# Designing a nanobody against an Aliivibrio TIGR02444 family protein

The target is a TIGR02444 family protein from Aliivibrio.

Target sequence: MLPSSNIPLNEHQLASITQEAFWCFSLSHYKKDGVKQAALALQDTYFGNVNLALLLIWLNSLNLSFSVSDLPLLEAALHKSDTLLHSYRKLRKQIKSTQDQTLYQEALRFELQIEKQQQSDLITALIRIPLVIKTDNNQISLLTHYCRSLQADALLPALESNQHNNTE

Starting nanobody, numbered sequentially along the chain: QWQLVESGGGLVQAGGSLRLSCTASGFTINDGEMGWYRQTAGNEREWVAFITSGGSTNYADSVKGRFTISRDNAKNTVYLQMNSLKPEDTAVYYCAAQLAFGSPVSWGQGTPVTVSS

The predicted pose of the binder on its target:
Amino acid sequence: MLPSSNIPLNEHQLASITQEAFWCFSLSHYKKDGVKQAALALQDTYFGNVNLALLLIWLNSLNLSFSVSDLPLLEAALHKSDTLLHSYRKLRKQIKSTQDQTLYQEALRFELQIEKQQQSDLITALIRIPLVIKTDNNQISLLTHYCRSLQADALLPALESNQHNNTE
Amino acid sequence: QWQLVESGGGLVQAGGSLRLSCTASGFTINDGEMGWYRQTAGNEREWVAFITSGGSTNYADSVKGRFTISRDNAKNTVYLQMNSLKPEDTAVYYCAAQLAFGSPVSWGQGTPVTVSS
């Protein structure tokens, strides 16, 4: 037993890897200046997944990472829910045109449940991937790798929202 | 029809306290994230606080330590306790139901709060 080459997460880090914590982070981060617009562009222009991007931002904020070769496992975890969400958004737009506000609000509530299911599916896949504690700040972030694979590098500063809370 | 009704706003001196209430009808708040936003004239609504269905809370930096959000699922009601109020807290306060990445599913009509110096 030589734990020096295989350092586990500390108990605080491990306890914070939950769907509820991920959702709480996501709501808070999405309110930061520019993040909403960048996330919509990622989704609509570059065909990326906003929940996956938020997961990678969240892990970076926790000083956690994993091998870039494991990104496809997370993308695969989203495949069914992405198909359902795409079809569901078309239905929701049809419901909006009926001008039945109660039905439309229920449709939006259901769409939100699909979003939360995507996050739950990501957490389930993530716990099967070897997580590591980042030790090198010069390492290219997983979010950067993801955005580069979509040719969406221009979105990185806004998605990260990484300088507004610094003392200036 | 989904409705949110805020109450408890008003005029208060700087350093004072107010408690806002938001009661939902037509749906239950139990499974959703609830929040408070505020808006001053000529500006966009800014987020103030949210509380998850599991009870976890989060606050904008400008109100941390002064404001407390809570929920009473049995009364279908969300509260915002606002202490140590400052003139810059003057705004119309809105309750929001079922927070999402974009707009919440439902908004209240708002309750005005004025903090005089």

All structures and outcomes here are computed rather than measured, so they are plausible but unconfirmed.

## Design 1

The starting nanobody is the first parent. What does Glu33Ala+Phe101Tyr+Gly102Lys do to it?

Prediction: Computed binding goes down sharply. In the parent, Glu33 in CDR1 hydrogen-bonds to target Trp23 and forms a salt bridge with target Lys116. In CDR3, Phe101 rests against the target's Trp23, Ser26, Tyr30 and Leu54, while Gly102 grazes its Tyr30 and Lys36. The variant has no reliable placement. Losing the acid or bringing lysine near target Lys36 could be responsible.

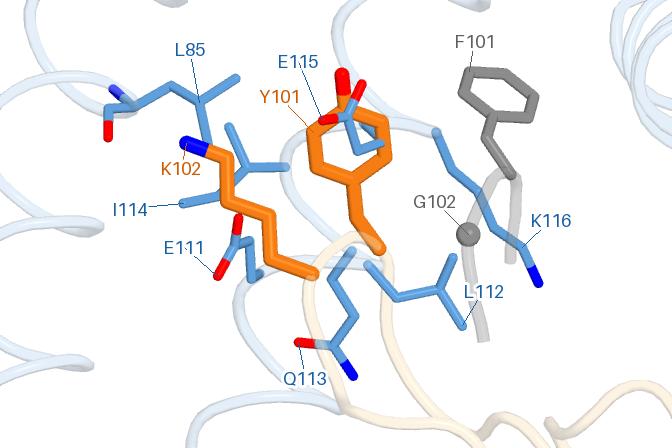
Phe101Tyr+Gly102Lys overlaid on the parent's pose near target Glu111, Leu112 and Glu115, with old side chains gray, new ones orange and target residues blue. Only one of the repeated predictions is pictured each time, with dashes for its possible hydrogen bonds; the description keeps to bonds found in a majority of the models.

## Design 2

How does Glu33Phe+Phe50Asn+Phe101Leu compare with the parent?

Prediction: It is a far poorer predicted binder, with no dependable pose. Besides shrinking binder residue 101, it removes the acid facing target Lys116 and the CDR2 ring, Phe50, that covers the target's Cys24, Leu27 and Ser28. Polar asparagine probably suits that patch badly, but the three effects cannot be separated.

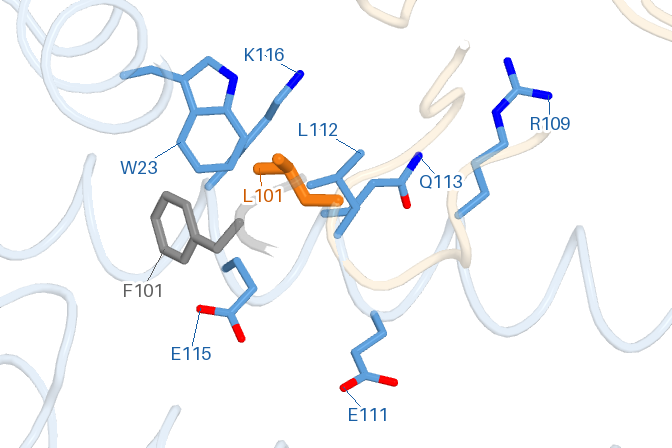
Phe101Leu overlaid on the parent's pose, with target Trp23, Leu112 and Glu115.

## Design 3

What follows from Gln98Glu in CDR3?

Prediction: Computed binding goes up. Gln98 only brushes the target's Arg109 and Leu112, whereas Glu98 forms a salt bridge with target Lys31. The side chains are similar in size, so the added negative charge probably explains the gain. This design becomes the parent.

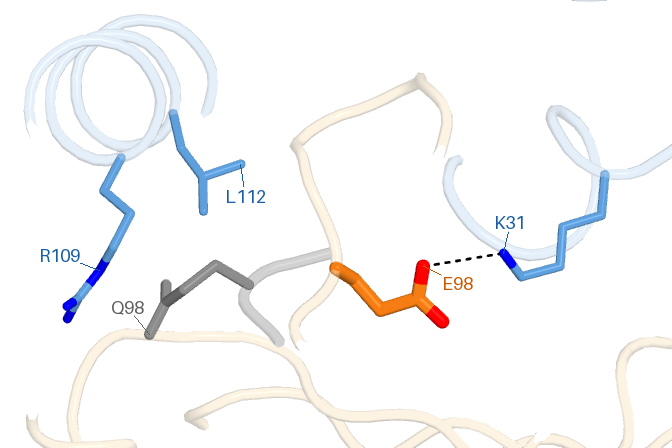
Gln98Glu with target Lys31, Arg109 and Leu112.

## Design 4

What happens with Thr52Arg+Gly102Val+Val105Leu?

Prediction: Computed binding drops steeply, and the binder cannot be placed with confidence. The parent's Thr52, in CDR2, hydrogen-bonds to target Glu20 and touches target Trp23. Its Val105 meets target Leu108 and makes a backbone hydrogen bond to target Gln105. All three substitutions add bulk, so crowding may outweigh any attraction between arginine and target Glu20.

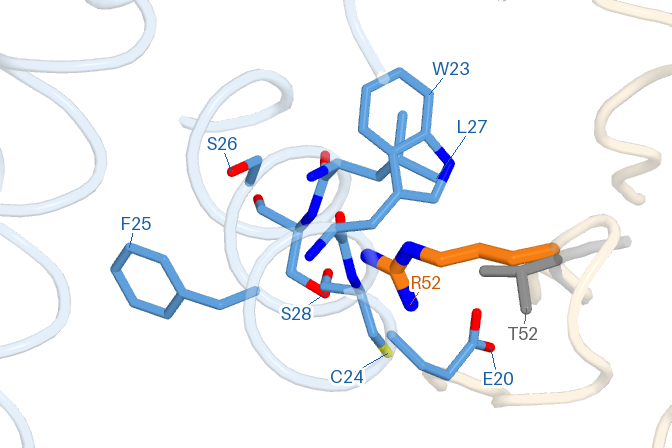
Thr52Arg overlaid on the parent's pose, with target Glu20, Trp23 and Cys24.

## Design 5

How does the nanobody fare with Glu33Leu+Ser53Arg+Gly54Asp?

Prediction: It becomes a much poorer predicted binder, lacking a trustworthy pose. Leu33 cannot keep the salt bridge to target Lys116. In CDR2, arginine replaces a serine that hydrogen-bonds to that same lysine, and aspartate replaces a glycine beside target Glu20. Like charges may repel at both sites.

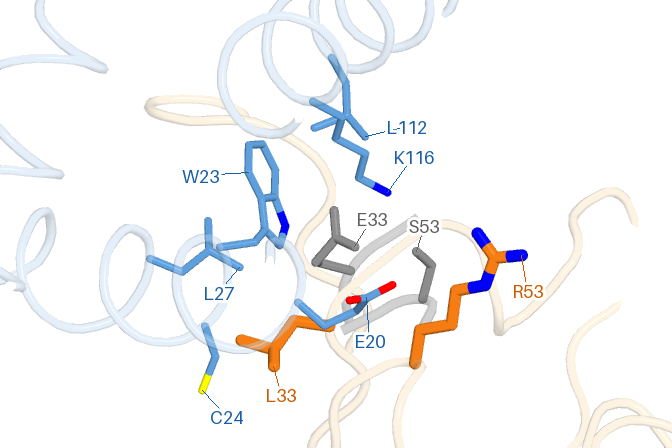
Glu33Leu+Ser53Arg with target Glu20, Trp23 and Lys116.

## Design 6

What is the effect of Glu33Asp+Asn58Ser+Phe101Leu?

Prediction: The result is a better predicted binder and the new parent. Asp33 keeps the bonds to the target's Trp23 and Lys116, and Ser58 in CDR2 keeps the hydrogen bond to target Ser28. Leu101 still meets the target's Trp23 and Tyr30, trading its other contacts for target Leu27. The smaller side chains may fit more easily, though none can be credited alone.

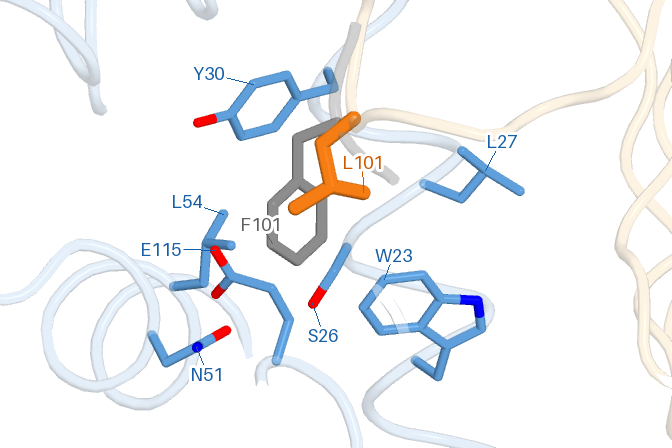
Phe101Leu with target Trp23, Leu27 and Tyr30.

## Design 7

Where does Thr57Ser+Leu99Thr+Gly102Asn take computed binding?

Prediction: It stays about level. Binder residue 57 still only skims target Cys24. Asn102 gains a hydrogen bond to target Tyr30 and contact with target Leu40. Thr99 keeps target Leu108 but gives up leucine's contacts with the target's Gln105 and Arg109. Gains and losses may cancel, and the parent is retained.

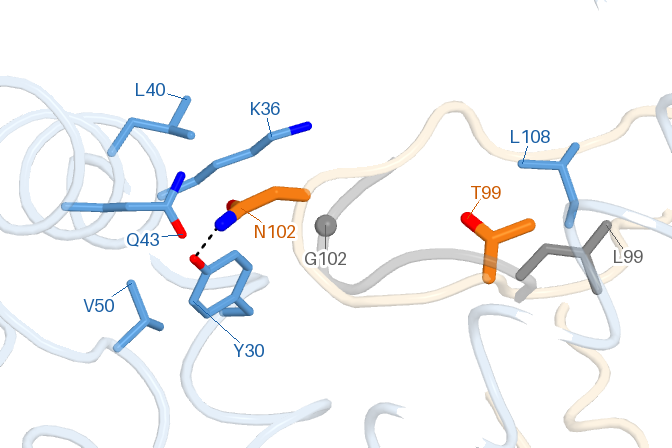
Leu99Thr+Gly102Asn with target Tyr30, Leu40 and Leu108, the parent overlaid on the new pose.

## Design 8

What comes of Asp33Glu+Ser103Arg+Val105Ile?

Prediction: Computed binding goes down. Glu33 preserves the bonds to the target's Trp23 and Lys116, and Ile105 adds packing against its Gln105 and Leu108. In CDR3, however, Arg103 loses serine's hydrogen bond to target Lys36 and lies near target Lys96. Repulsion is a plausible cause, although it is not isolated.

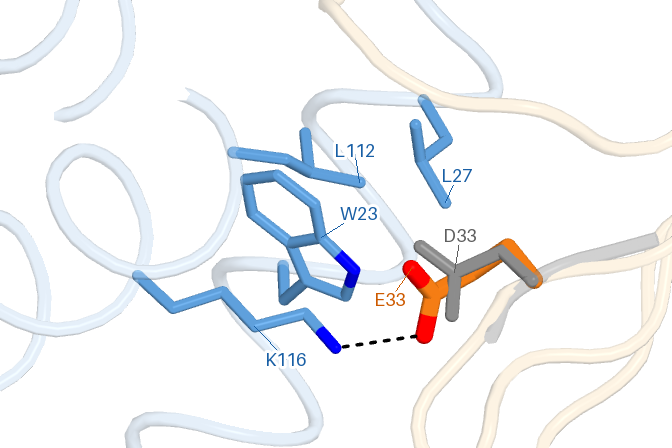
Asp33Glu with target Trp23, Leu27 and Lys116.

## Design 9

What does Ser103Tyr do on its own?

Prediction: Computed binding hardly moves. Tyr103 exchanges the hydrogen bond to target Lys36 for contact with target Leu108, while the backbone of binder Gly102 picks up the lysine. That may offset the loss. The parent stays.

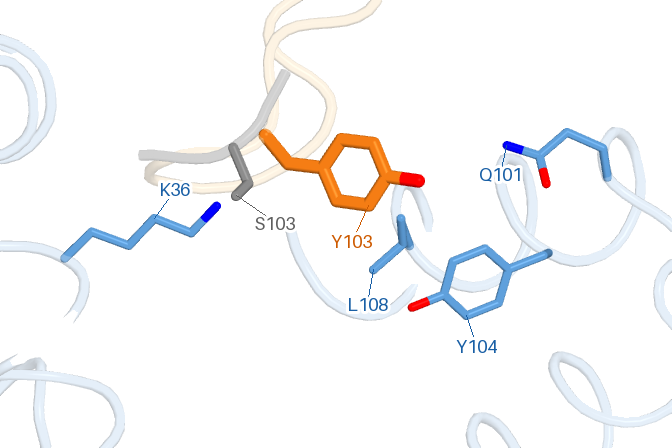
Ser103Tyr with target Lys36, Tyr104 and Leu108.

## Design 10

How does Ser103Glu compare with the parent?

Prediction: It is about as good a predicted binder and is not carried forward. A salt bridge replaces serine's hydrogen bond to target Lys36. The cost of drawing water away from the charges may cancel the extra attraction.

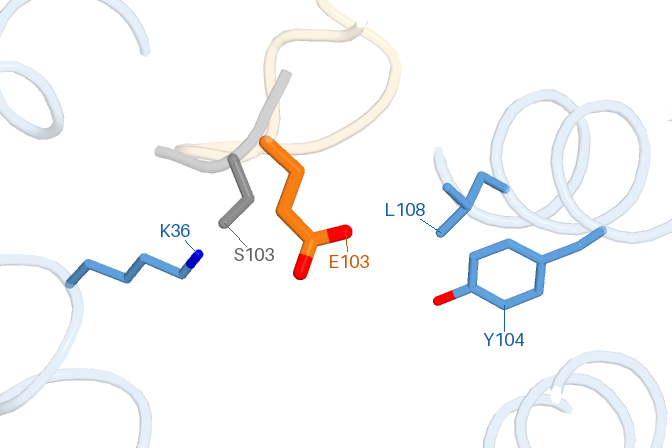
Ser103Glu with target Lys36, Tyr104 and Leu108.

## Design 11

What happens with Ser106Gln in CDR3?

Prediction: This makes a poorer predicted binder. The parent's Ser106 scarcely reaches target Gln105, whereas Gln106 lies against it and hydrogen-bonds to it. Other CDR3 contacts appear too, but binder Ser103 loses its bond to target Lys36. The contacts do not clearly explain the decline.

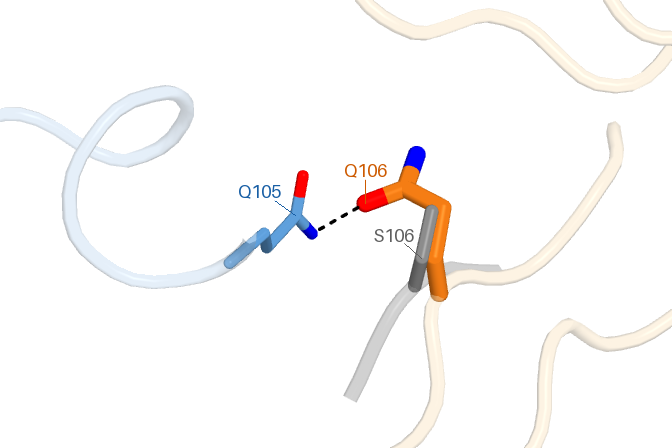
Ser106Gln with target Gln105.

## Design 12

How does computed binding respond to Glu98Met?

Prediction: It goes down. Glu98 rests on target Leu27 and pairs with target Lys31, while uncharged methionine makes only glancing contact with either. The lost salt bridge is the likely reason.

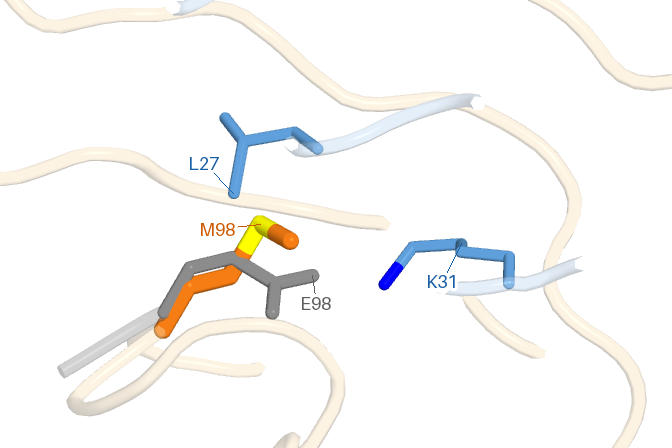
Glu98Met with target Leu27 and Lys31.

## Design 13

What results from Thr57Ile+Ser58Asp+Ala100Gly?

Prediction: Computed binding goes up, and this design becomes the parent. Ile57, like threonine, only skims target Cys24, and Asp58 keeps the hydrogen bond to target Ser28. In CDR3, Gly100 grazes target Leu112 as alanine does, along with the target's Trp23 and Leu27. These similar contacts leave the gain unexplained.

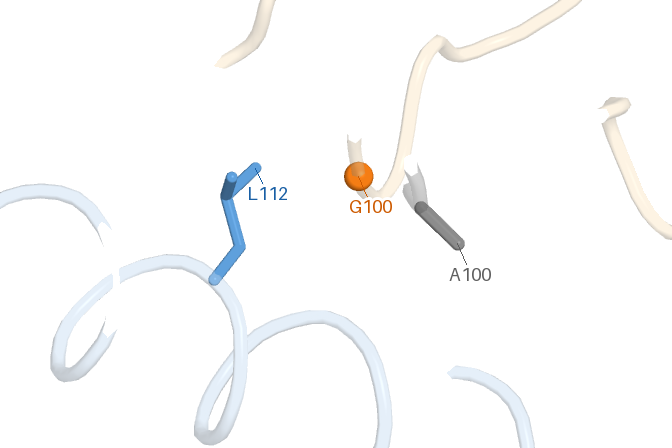
Ala100Gly with target Leu112.

## Design 14

What does Thr52Tyr do on its own?

Prediction: Computed binding falls a long way, and no reliable pose remains. The parent's Thr52 hydrogen-bonds to target Glu20. Tyrosine also has a hydroxyl, but at the end of a large ring. Together with the arginine in Design 4, this suggests there is little room here.

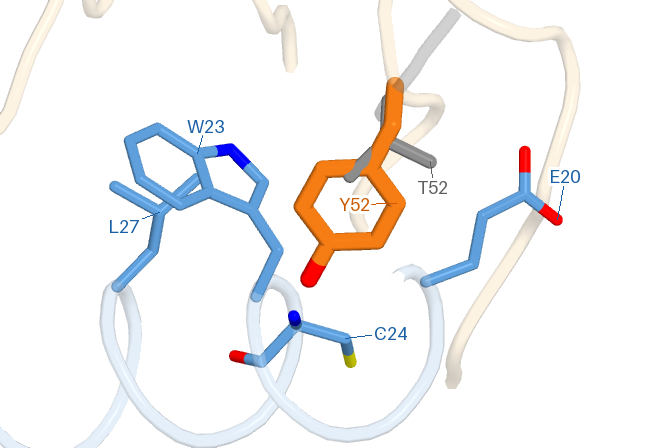
Thr52Tyr with target Glu20, Trp23 and Cys24.

## Design 15

What is the effect of Leu101Ile?

Prediction: Computed binding is essentially unchanged, so the parent stays. Leu101 nestles against the target's Trp23, Ser26, Leu27 and Tyr30. Ile101 keeps target Tyr30 but shifts to the target's Ala39, Leu40 and Val50, while the flanking binder glycines make backbone hydrogen bonds to target Lys36. One hydrophobic patch seems to stand in for another.

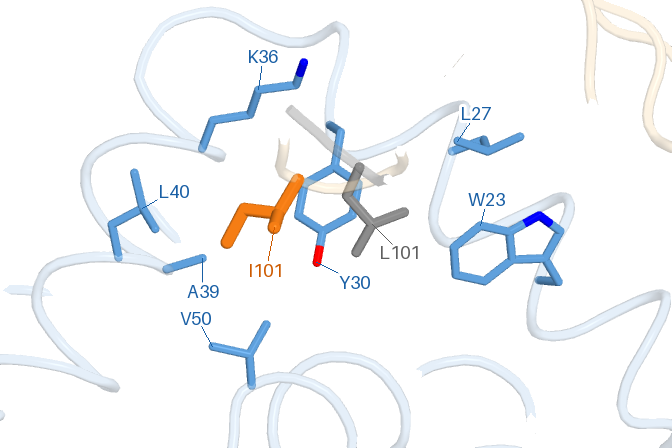
Leu101Ile with target Trp23, Tyr30, Leu40 and Val50.

## Design 16

How does the nanobody fare with Glu98Trp?

Prediction: It is a poorer predicted binder. Trp98 lies against the target's Leu27 and Lys31 but cannot reproduce glutamate's salt bridge. Binder Tyr37 also loses its hydrogen bond to target Lys31, and binder Asp33 its salt bridge to target Lys116. Packing apparently does not replace these polar contacts.

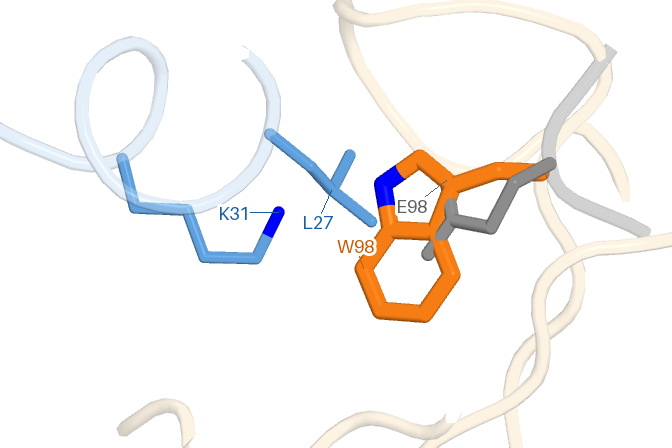
Glu98Trp with target Leu27 and Lys31.

## The overall result

Design 13 is the best, a far better predicted binder than the start, with a confidently modelled interface. It carries Glu33Asp+Thr57Ile+Asn58Asp+Gln98Glu+Ala100Gly+Phe101Leu.

Final sequence: QWQLVESGGGLVQAGGSLRLSCTASGFTINDGDMGWYRQTAGNEREWVAFITSGGSIDYADSVKGRFTISRDNAKNTVYLQMNSLKPEDTAVYYCAAELGLGSPVSWGQGTPVTVSS

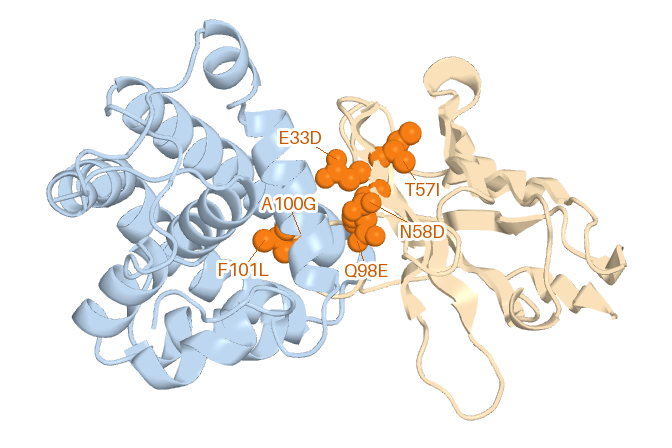
The final complex, with the target pale blue, the binder pale orange and side chains that differ from the start as orange spheres.

## What this target wants

The predictions favor acids facing the target's Lys31 and Lys116. The evidence is clearest for binder Glu98, which outperforms glutamine, methionine and tryptophan. At binder position 33, aspartate and glutamate both reach the target's Trp23 and Lys116. Every design lacking that acid fares far worse, though each has other substitutions.

They also favor a small polar residue at binder position 52, facing target Glu20, and a hydrophobic one, leucine or isoleucine, at 101 against target Tyr30. Binder Phe50 covers the patch around target Leu27, a polar residue at 58 bonds to target Ser28, and binder Trp2 and Leu99 meet the helix around target Gln105, although none of these is tested alone.

The predictions argue against bulk at binder position 52, removal of either acid, glutamine at 106 and possibly arginine at 103, where serine, tyrosine and glutamate perform alike. An added contact does not by itself raise computed binding.